Substitutions in a nanobody designed against Klebsiella pneumoniae YdgT

The target is the transcription modulator YdgT, or a domain of it: MTVLDYLLKFRKISSLESLEKLFDHLNYSLTDTQELVNMYRAADHRRAELVSGGKLFDVGQVPKSVWRFVQ

The starting binder is a nanobody (VHH) of 124 residues: QVQLQESGGGLVQAGGSLKLSCTASGLVLEPLLAGWFRQIARKKREFVASIILSTGKANYLDSVKGRFIISRDDAKNTLYLQMNSLKPEDTAVYYCAALLRNSDSPISRLDFYWGQGTQVTVSS

The predicted pose of the binder on its target:
Amino acid sequence: MTVLDYLLKFRKISSLESLEKLFDHLNYSLTDTQELVNMYRAADHRRAELVSGGKLFDVGQVPKSVWRFVQ
Amino acid sequence: QVQLQESGGGLVQAGGSLKLSCTASGLVLEPLLAGWFRQIARKKREFVASIILSTGKANYLDSVKGRFIISRDDAKNTLYLQMNSLKPEDTAVYYCAALLRNSDSPISRLDFYWGQGTQVTVSS
């Protein structure tokens, strides 16, 4: 699955708490290195969207200033 | 700036063992994922092993599974690759890599950082 594929899955979630539960599940269950990298990038992207009031950003278009609010 | 430094490479007889080390320095954050890749002459760099730092789960290239063991020492900020039952086919430059958060990344703040490589040569 690509970064976008994981992002579309994460976009079904509207709270950080629910996102972190799905992230923890995938972090445990995935073993392939490229799948993990793609999932991690998508999860960070979705965290950025959720801390921006749910605003959707295209992949690669999250403003640099937003990353300060993502833990 | 994060720097990764590999050590432990060298010449070893087939059937022998080597242990590679990778030490991070600079302003280092804990990686999400760390691993080893290798460049066999005239081939693309290939995945060898990785470890998820949060869970301790490891993944291996099929041809090294059961012979190579990835591990870490968090206190020393060091990643290891124990290479056993070495074969001439394992001859390569071995690279350490870590996936770290980088606040300057325009896509996400996750980037791979790479070491300079260490030569492993397995003689018959």

The site is largely helical and includes the target's N27, Y28, T33, L36, V37, Y40, R41 and D44, with further helix and loop residues from V59 to Q71. The nanobody's CDR1 lies against T33 and Y40, its CDR2 meets the stretch from N27 to L36, and its CDR3 reaches from V37 to the target's C-terminus. Residues are numbered sequentially along each chain, without an antibody numbering scheme.

All structures and binding outcomes here are computer predictions, with no measurement behind them. Each trial makes a substitution in the parent sequence, meaning the best design so far, and is compared with it.

In the first trial, L33E makes predicted binding much weaker. The binder's L33, in CDR1, rests against the target's T33, whereas the glutamate variant cannot be placed reliably on the target. A likely reason is that the surface here is mostly nonpolar, so a carboxylate would give up water without finding a charged partner. Leucine stays.

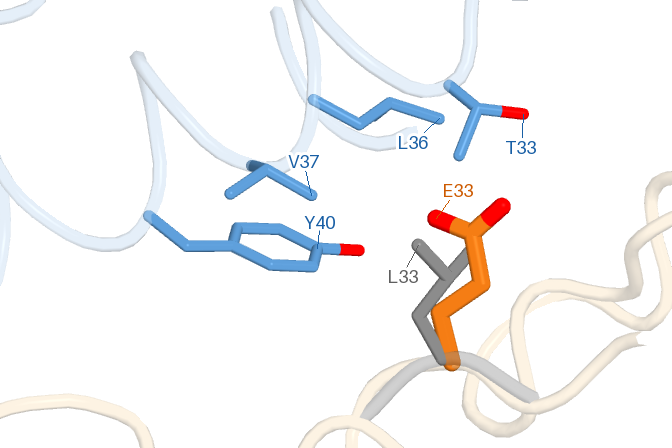
L33E laid onto the earlier design's pose near the target's T33, L36, V37 and Y40, with the old side chain gray, the new one orange and target residues blue. The close-ups each come from a single predicted structure, whose polar contacts are dashed; only those that persist from model to model count as bonds in the text.

Under F112L, in CDR3, predicted binding is essentially unaffected. The phenylalanine packs against the target's V37, while the smaller leucine only grazes R41, and the hydrogen bond from the binder's S50 to the target's T33 disappears. These losses count for little in this background, but with nothing gained the parent sequence is kept.

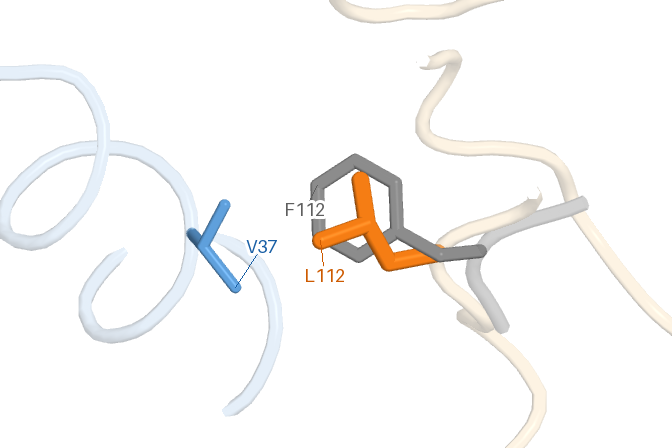
F112L beside the target's V37.

With L33F, the binder is expected to hold the target less firmly. Leucine's contact with the target's T33 gives way to an uncertain binding mode. Phenylalanine is also hydrophobic, so the result suggests that shape matters too, and that a broad, rigid ring fits poorly here. The substitution is dropped.

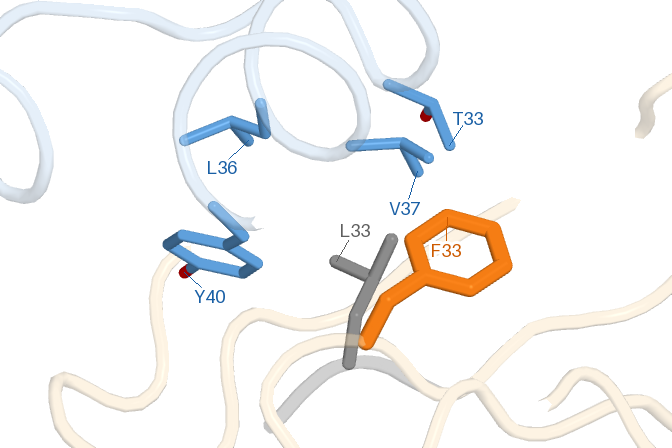
L33F laid onto the earlier design's pose, with the target's T33, L36, V37 and Y40.

The model indicates that D104N leaves the interface about as strong as before. The aspartate in CDR3 forms a salt bridge with the target's K64, which the neutral asparagine hardly reaches. The ion pair seems to contribute little, as is common where water competes for both charges. The parent sequence is unchanged.

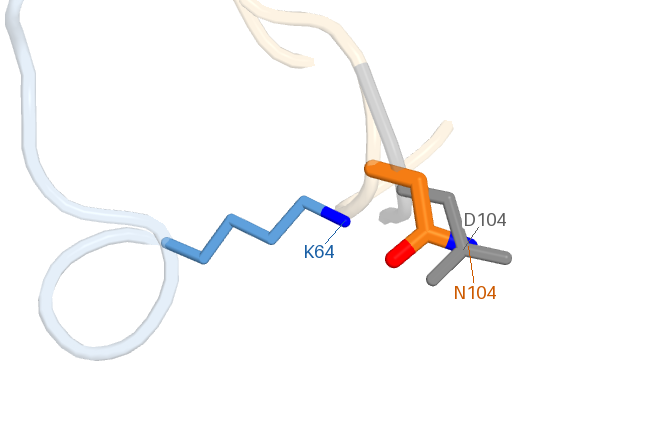
D104N beside the target's K64.

Variant R101G behaves in the prediction as a compromised binder and is set aside. This CDR3 arginine pairs with the target's D44, although it also lies near the like charge of R47. With glycine, no dependable pose emerges. The cause could be the missing side chain or a more flexible loop, and the trial cannot separate the two.

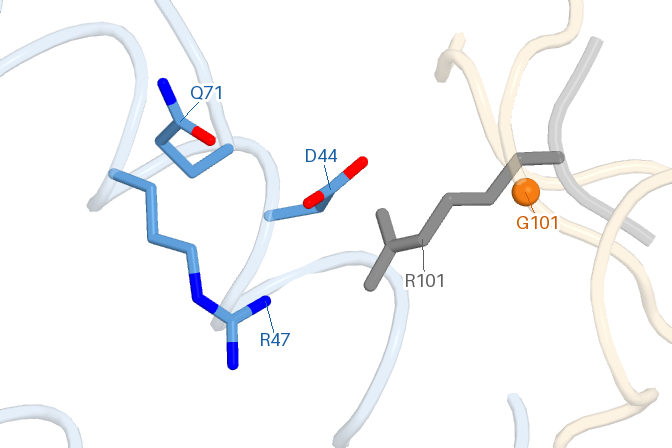
R101G with the target's D44, R47 and Q71.

L99F makes predicted binding stronger. Leucine at this CDR3 position contacts only the target's Y40, but phenylalanine spans V37, Y40 and R41, and the binder's D111 gains a salt bridge to R41. The ring probably fills more of the helix face, where a valine, a tyrosine and the aliphatic stem of an arginine all offer nonpolar surface. L99F enters the parent sequence.

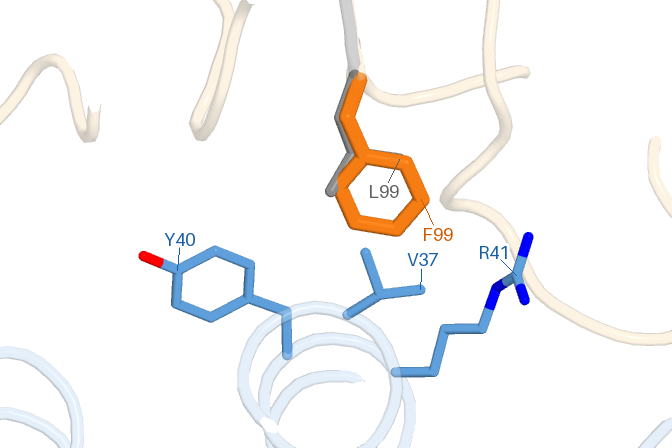
L99F against the target's V37, Y40 and R41.

Under F112L, now tested alongside F99, modelled binding is worse. Leucine gives up the packing on the target's V37 and finds no lasting contact. The binder's R109 gains a hydrogen bond to the backbone of V70, but its N59 loses one to the target's T33, and the D111 bridge to R41 breaks. A substitution tolerated earlier thus carries a cost here, perhaps because there is now a bridge to lose. F112 is retained.

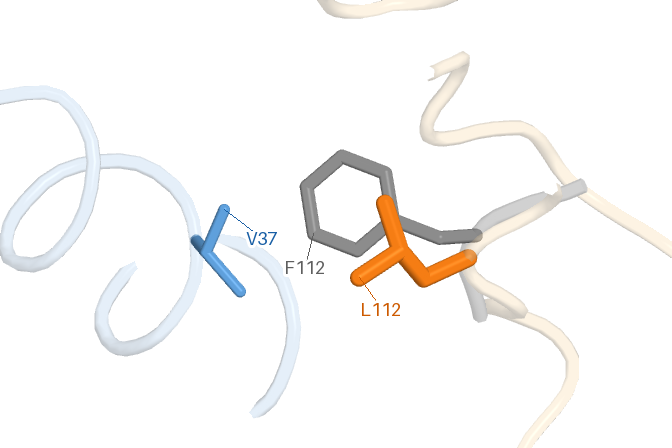
F112L in the F99 background, beside the target's V37.

With S103G, the binder is predicted to hold the target about as firmly. Neither serine nor glycine at this CDR3 position makes a persistent contact, which fits the neutral result. A hydrogen bond from the binder's R109 to the target's V70 backbone appears without evident benefit, and the substitution is not adopted.

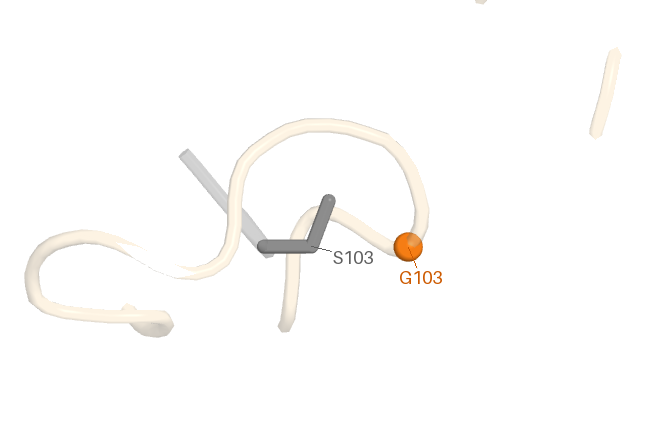
S103G, with the old binder laid onto the new pose and no target residue near enough to draw.

According to the model, F99W greatly weakens the interface. Phenylalanine's packing on the target's V37, Y40 and R41 is replaced by a complex with no well-defined arrangement. Taken with L99F, this suggests a space that leucine underfills and tryptophan overfills. F99 remains.

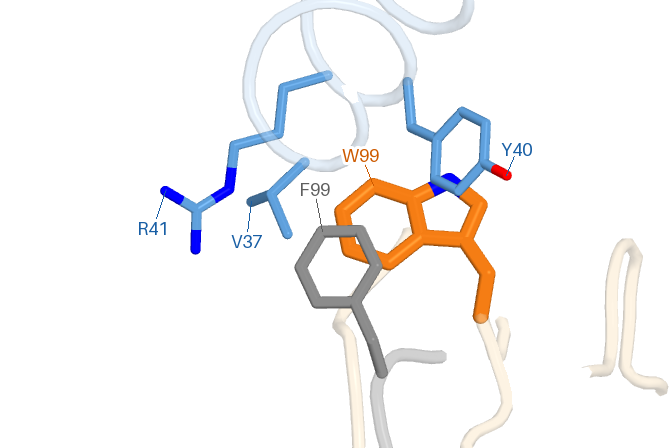
F99W with the target's V37, Y40 and R41.

Variant S108W is computed to be an improved binder. The serine in CDR3 only brushes the target's R41, whereas tryptophan packs against V3, R41 and V59, and the binder's L33 also picks up L36. The large indole appears to cover surface that serine leaves unused, joining parts of the target that are distant in sequence. S108W is carried forward.

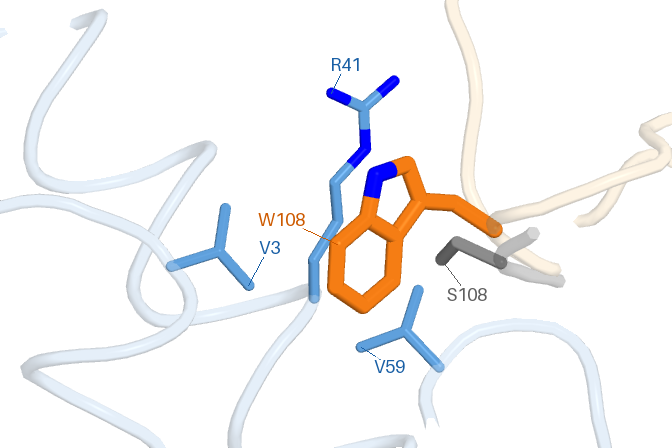
S108W among the target's V3, R41 and V59.

L32Y makes predicted binding far weaker. Leucine in CDR1 lies on the target's Y40, but tyrosine instead contacts F23 and hydrogen bonds to R47, and the whole binder shifts. Its L33 leaves the target's T33 and L36, while its framework residues F37 and F47 settle into new contacts. The longer, polar-tipped ring probably cannot occupy leucine's place, and the variant is discarded.

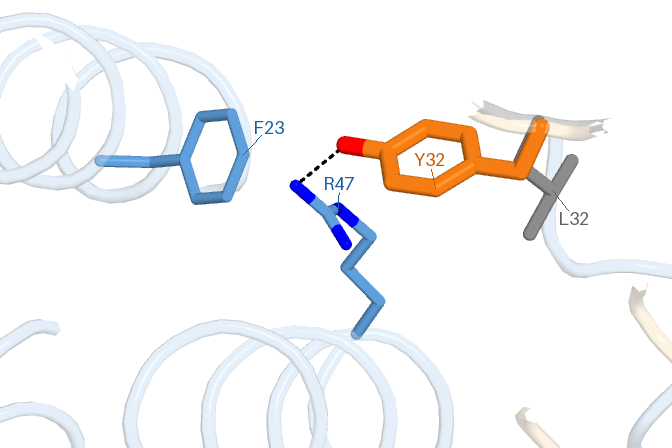
L32Y with the target's F23 and R47, the old binder laid onto the new pose.

Under I107R, predicted binding is better. Isoleucine at this CDR3 position now only skims the target's V59 and G60. Arginine packs on G60, and the neighbouring W108 gains that contact as well. No salt bridge is seen for the arginine, so the benefit may come from a long, flexible side chain lying close against the glycine. I107R joins the parent sequence.

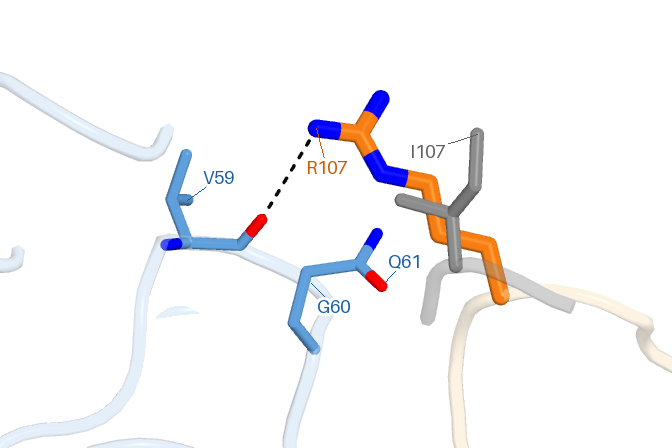
I107R near the target's V59, G60 and Q61.

With L110P, the modelled binder holds the target much less firmly. This CDR3 leucine packs on the target's Y40 and D44 and makes a backbone hydrogen bond to R41. Proline keeps the bond and touches R41 and D44, but loses Y40. The binder's R107 also leaves G60 and its W108 leaves V3, suggesting that the constrained backbone distorts the loop. A regained salt bridge from R101 to the target's D44 does not compensate, and leucine stays.

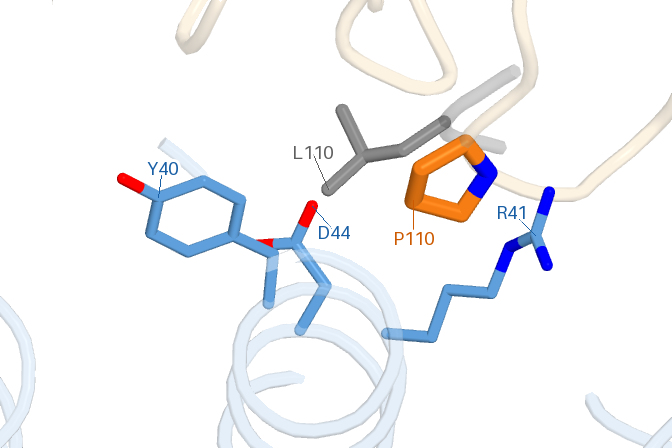
L110P with the target's Y40, R41 and D44.

The model finds that L32Y, repeated with R107 present, severely weakens the interface. Tyrosine again trades the target's Y40 for a hydrogen bond to R47, and the pose moves. The binder's framework forms new contacts with T31 and T33, while its S50 and I52 lose their hold on T33 and L36, respectively. Two similar results strengthen the inference that L32 helps set the binder's orientation, and it is kept.

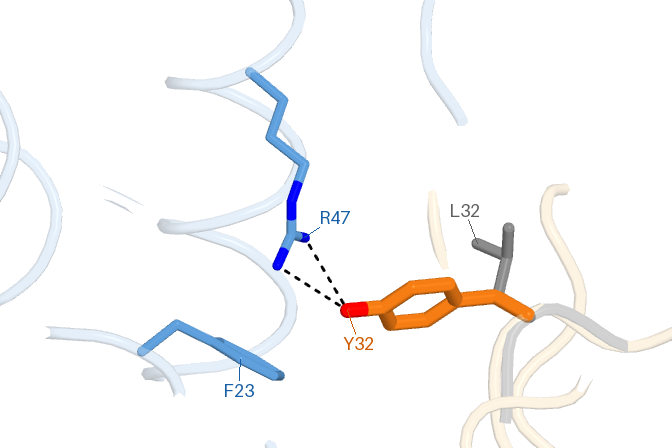
L32Y in the R107 background, with the target's F23 and R47 and the old binder laid onto the new pose.

Variant S105G behaves computationally as a badly compromised binder. Serine and glycine at this CDR3 position both make only glancing contact with the target's K64, and the binder's R101 even regains its bridge to D44. The contacts do not explain the loss, though an effect on loop shape is possible. S105 is retained.

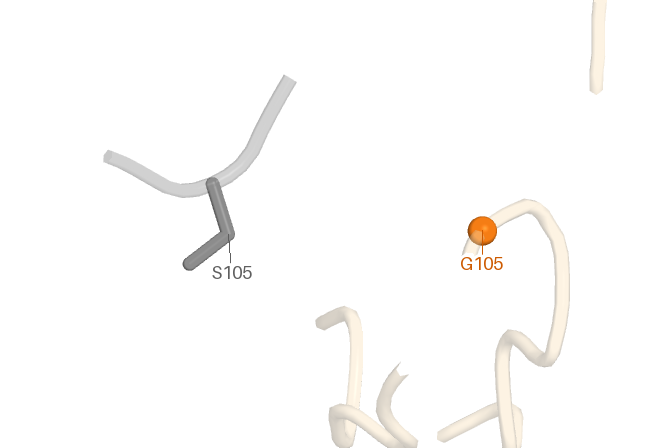
S105G, with the old binder laid onto the new pose and no target residue close enough to show.

F112W makes predicted binding stronger. Phenylalanine packs on the target's V37, and tryptophan keeps that contact while extending to T33. Since leucine fails to reach V37 in either background, a large aromatic side chain seems best able to span the distance to this helix. F112W becomes part of the parent sequence.

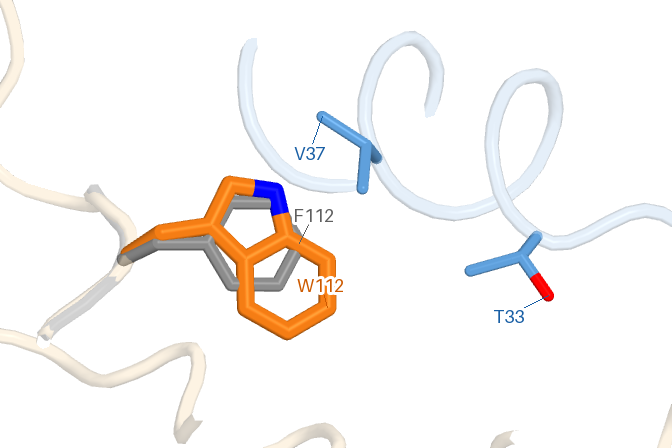
F112W against the target's T33 and V37.

Under L33I, computed binding is about the same. Leucine now contacts the target's L36 and Y40, while isoleucine contacts T33 and Y40. The binder's T55 gains packing on N27, and its W112 loses T33. Set beside the glutamate and phenylalanine results, this points to a position suited to a medium-sized aliphatic residue, with some freedom in branching. The parent sequence keeps leucine.

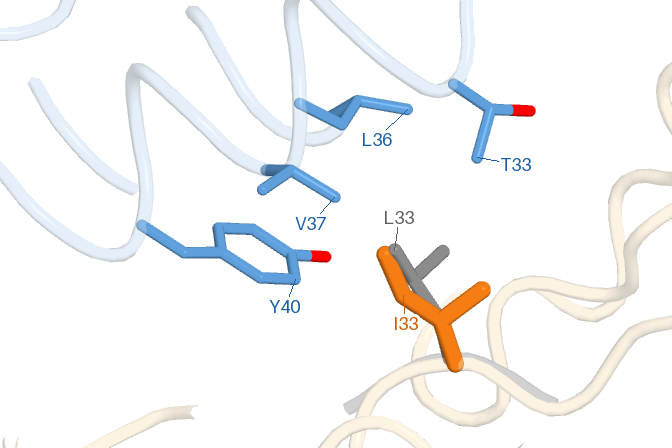
L33I with the target's T33, L36, V37 and Y40.

With W108E, the binder is expected to grip the target less firmly. Tryptophan covers the target's V3, R41, V59 and G60, whereas glutamate scarcely meets R41 and forms no salt bridge with it. The binder's R107 also loses G60, although R101 pairs with D44 again. Broad packing apparently matters more here than an opposite charge near the arginine, and W108 stays.

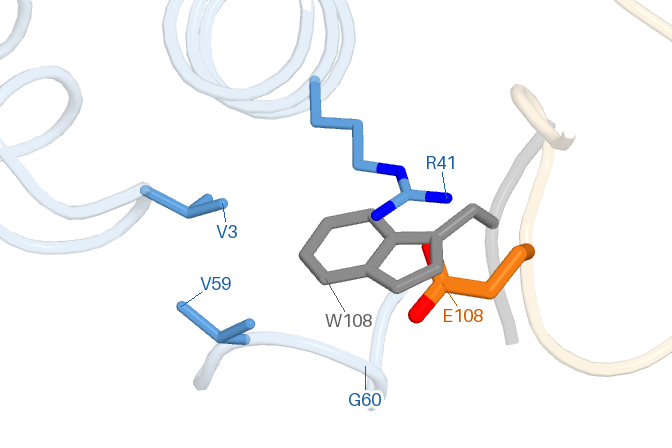
W108E with the target's V3, R41, V59 and G60.

The model predicts that I52Y sharply weakens the interface. Isoleucine in CDR2 packs on the target's L36. Tyrosine instead packs against N27 and hydrogen bonds to it, while the binder's S54 loses its own bond to N27. The substitution thus seems to sacrifice a hydrophobic contact merely to exchange one polar partner for another. A new bond from the binder's R107 to the target's V59 backbone does not offset this, and I52 is kept.

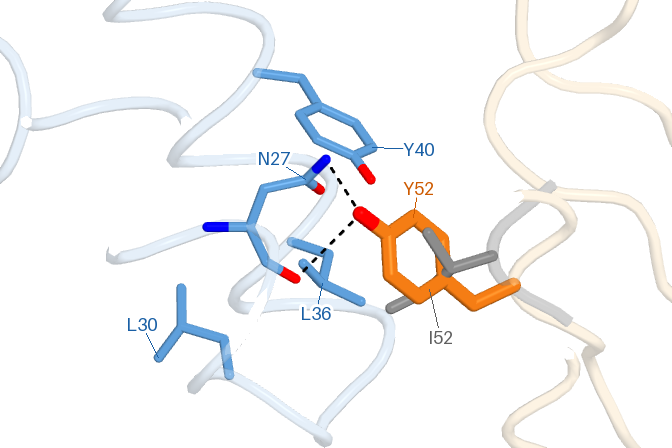
I52Y with the target's N27, L30, L36 and Y40.

The best design overall is L99F/I107R/S108W/F112W, which has a confidently modelled interface and is predicted to bind far better than the starting nanobody. Its sequence is: QVQLQESGGGLVQAGGSLKLSCTASGLVLEPLLAGWFRQIARKKREFVASIILSTGKANYLDSVKGRFIISRDDAKNTLYLQMNSLKPEDTAVYYCAAFLRNSDSPRWRLDWYWGQGTQVTVSS

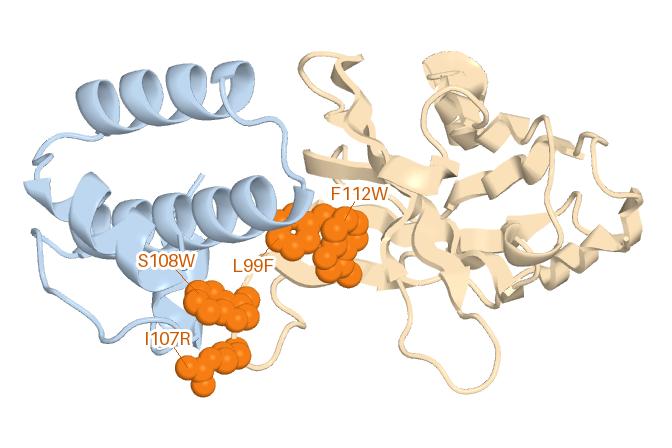
The final complex, with the target pale blue, the binder pale orange and the side chains that differ from the start as orange spheres.

The predictions favor a binder that covers the target's T33, L36, V37, Y40 and R41 with closely fitted nonpolar side chains. On the binder, that means leucine at 32 and 110, leucine or isoleucine at 33, isoleucine at 52 and phenylalanine at 99. Tryptophan is favored at 108, facing the target's V3, R41, V59 and G60, and at 112, facing T33 and V37. Arginine suits 107, beside the target's G60.

Polar contacts surround this core in the final model, although most are not tested directly. CDR2 hydrogen bonds to the target's N27, Y28 and T33, the binder's D111 pairs with R41, and its R109 pairs with D44 and bonds to the backbone of V70 and Q71. The early salt bridge to the target's K64 appears dispensable.

The predictions disfavor glutamate at binder positions 33 and 108, tyrosine at 32 and 52, phenylalanine at 33, tryptophan at 99 and a return to smaller side chains at 112. They also favor keeping R101, S105 and L110 over glycine at the first two or proline at the last. Added bulk is predicted to help only where there seems to be room for it, and a new hydrogen bond or salt bridge does not make up for lost packing on this target.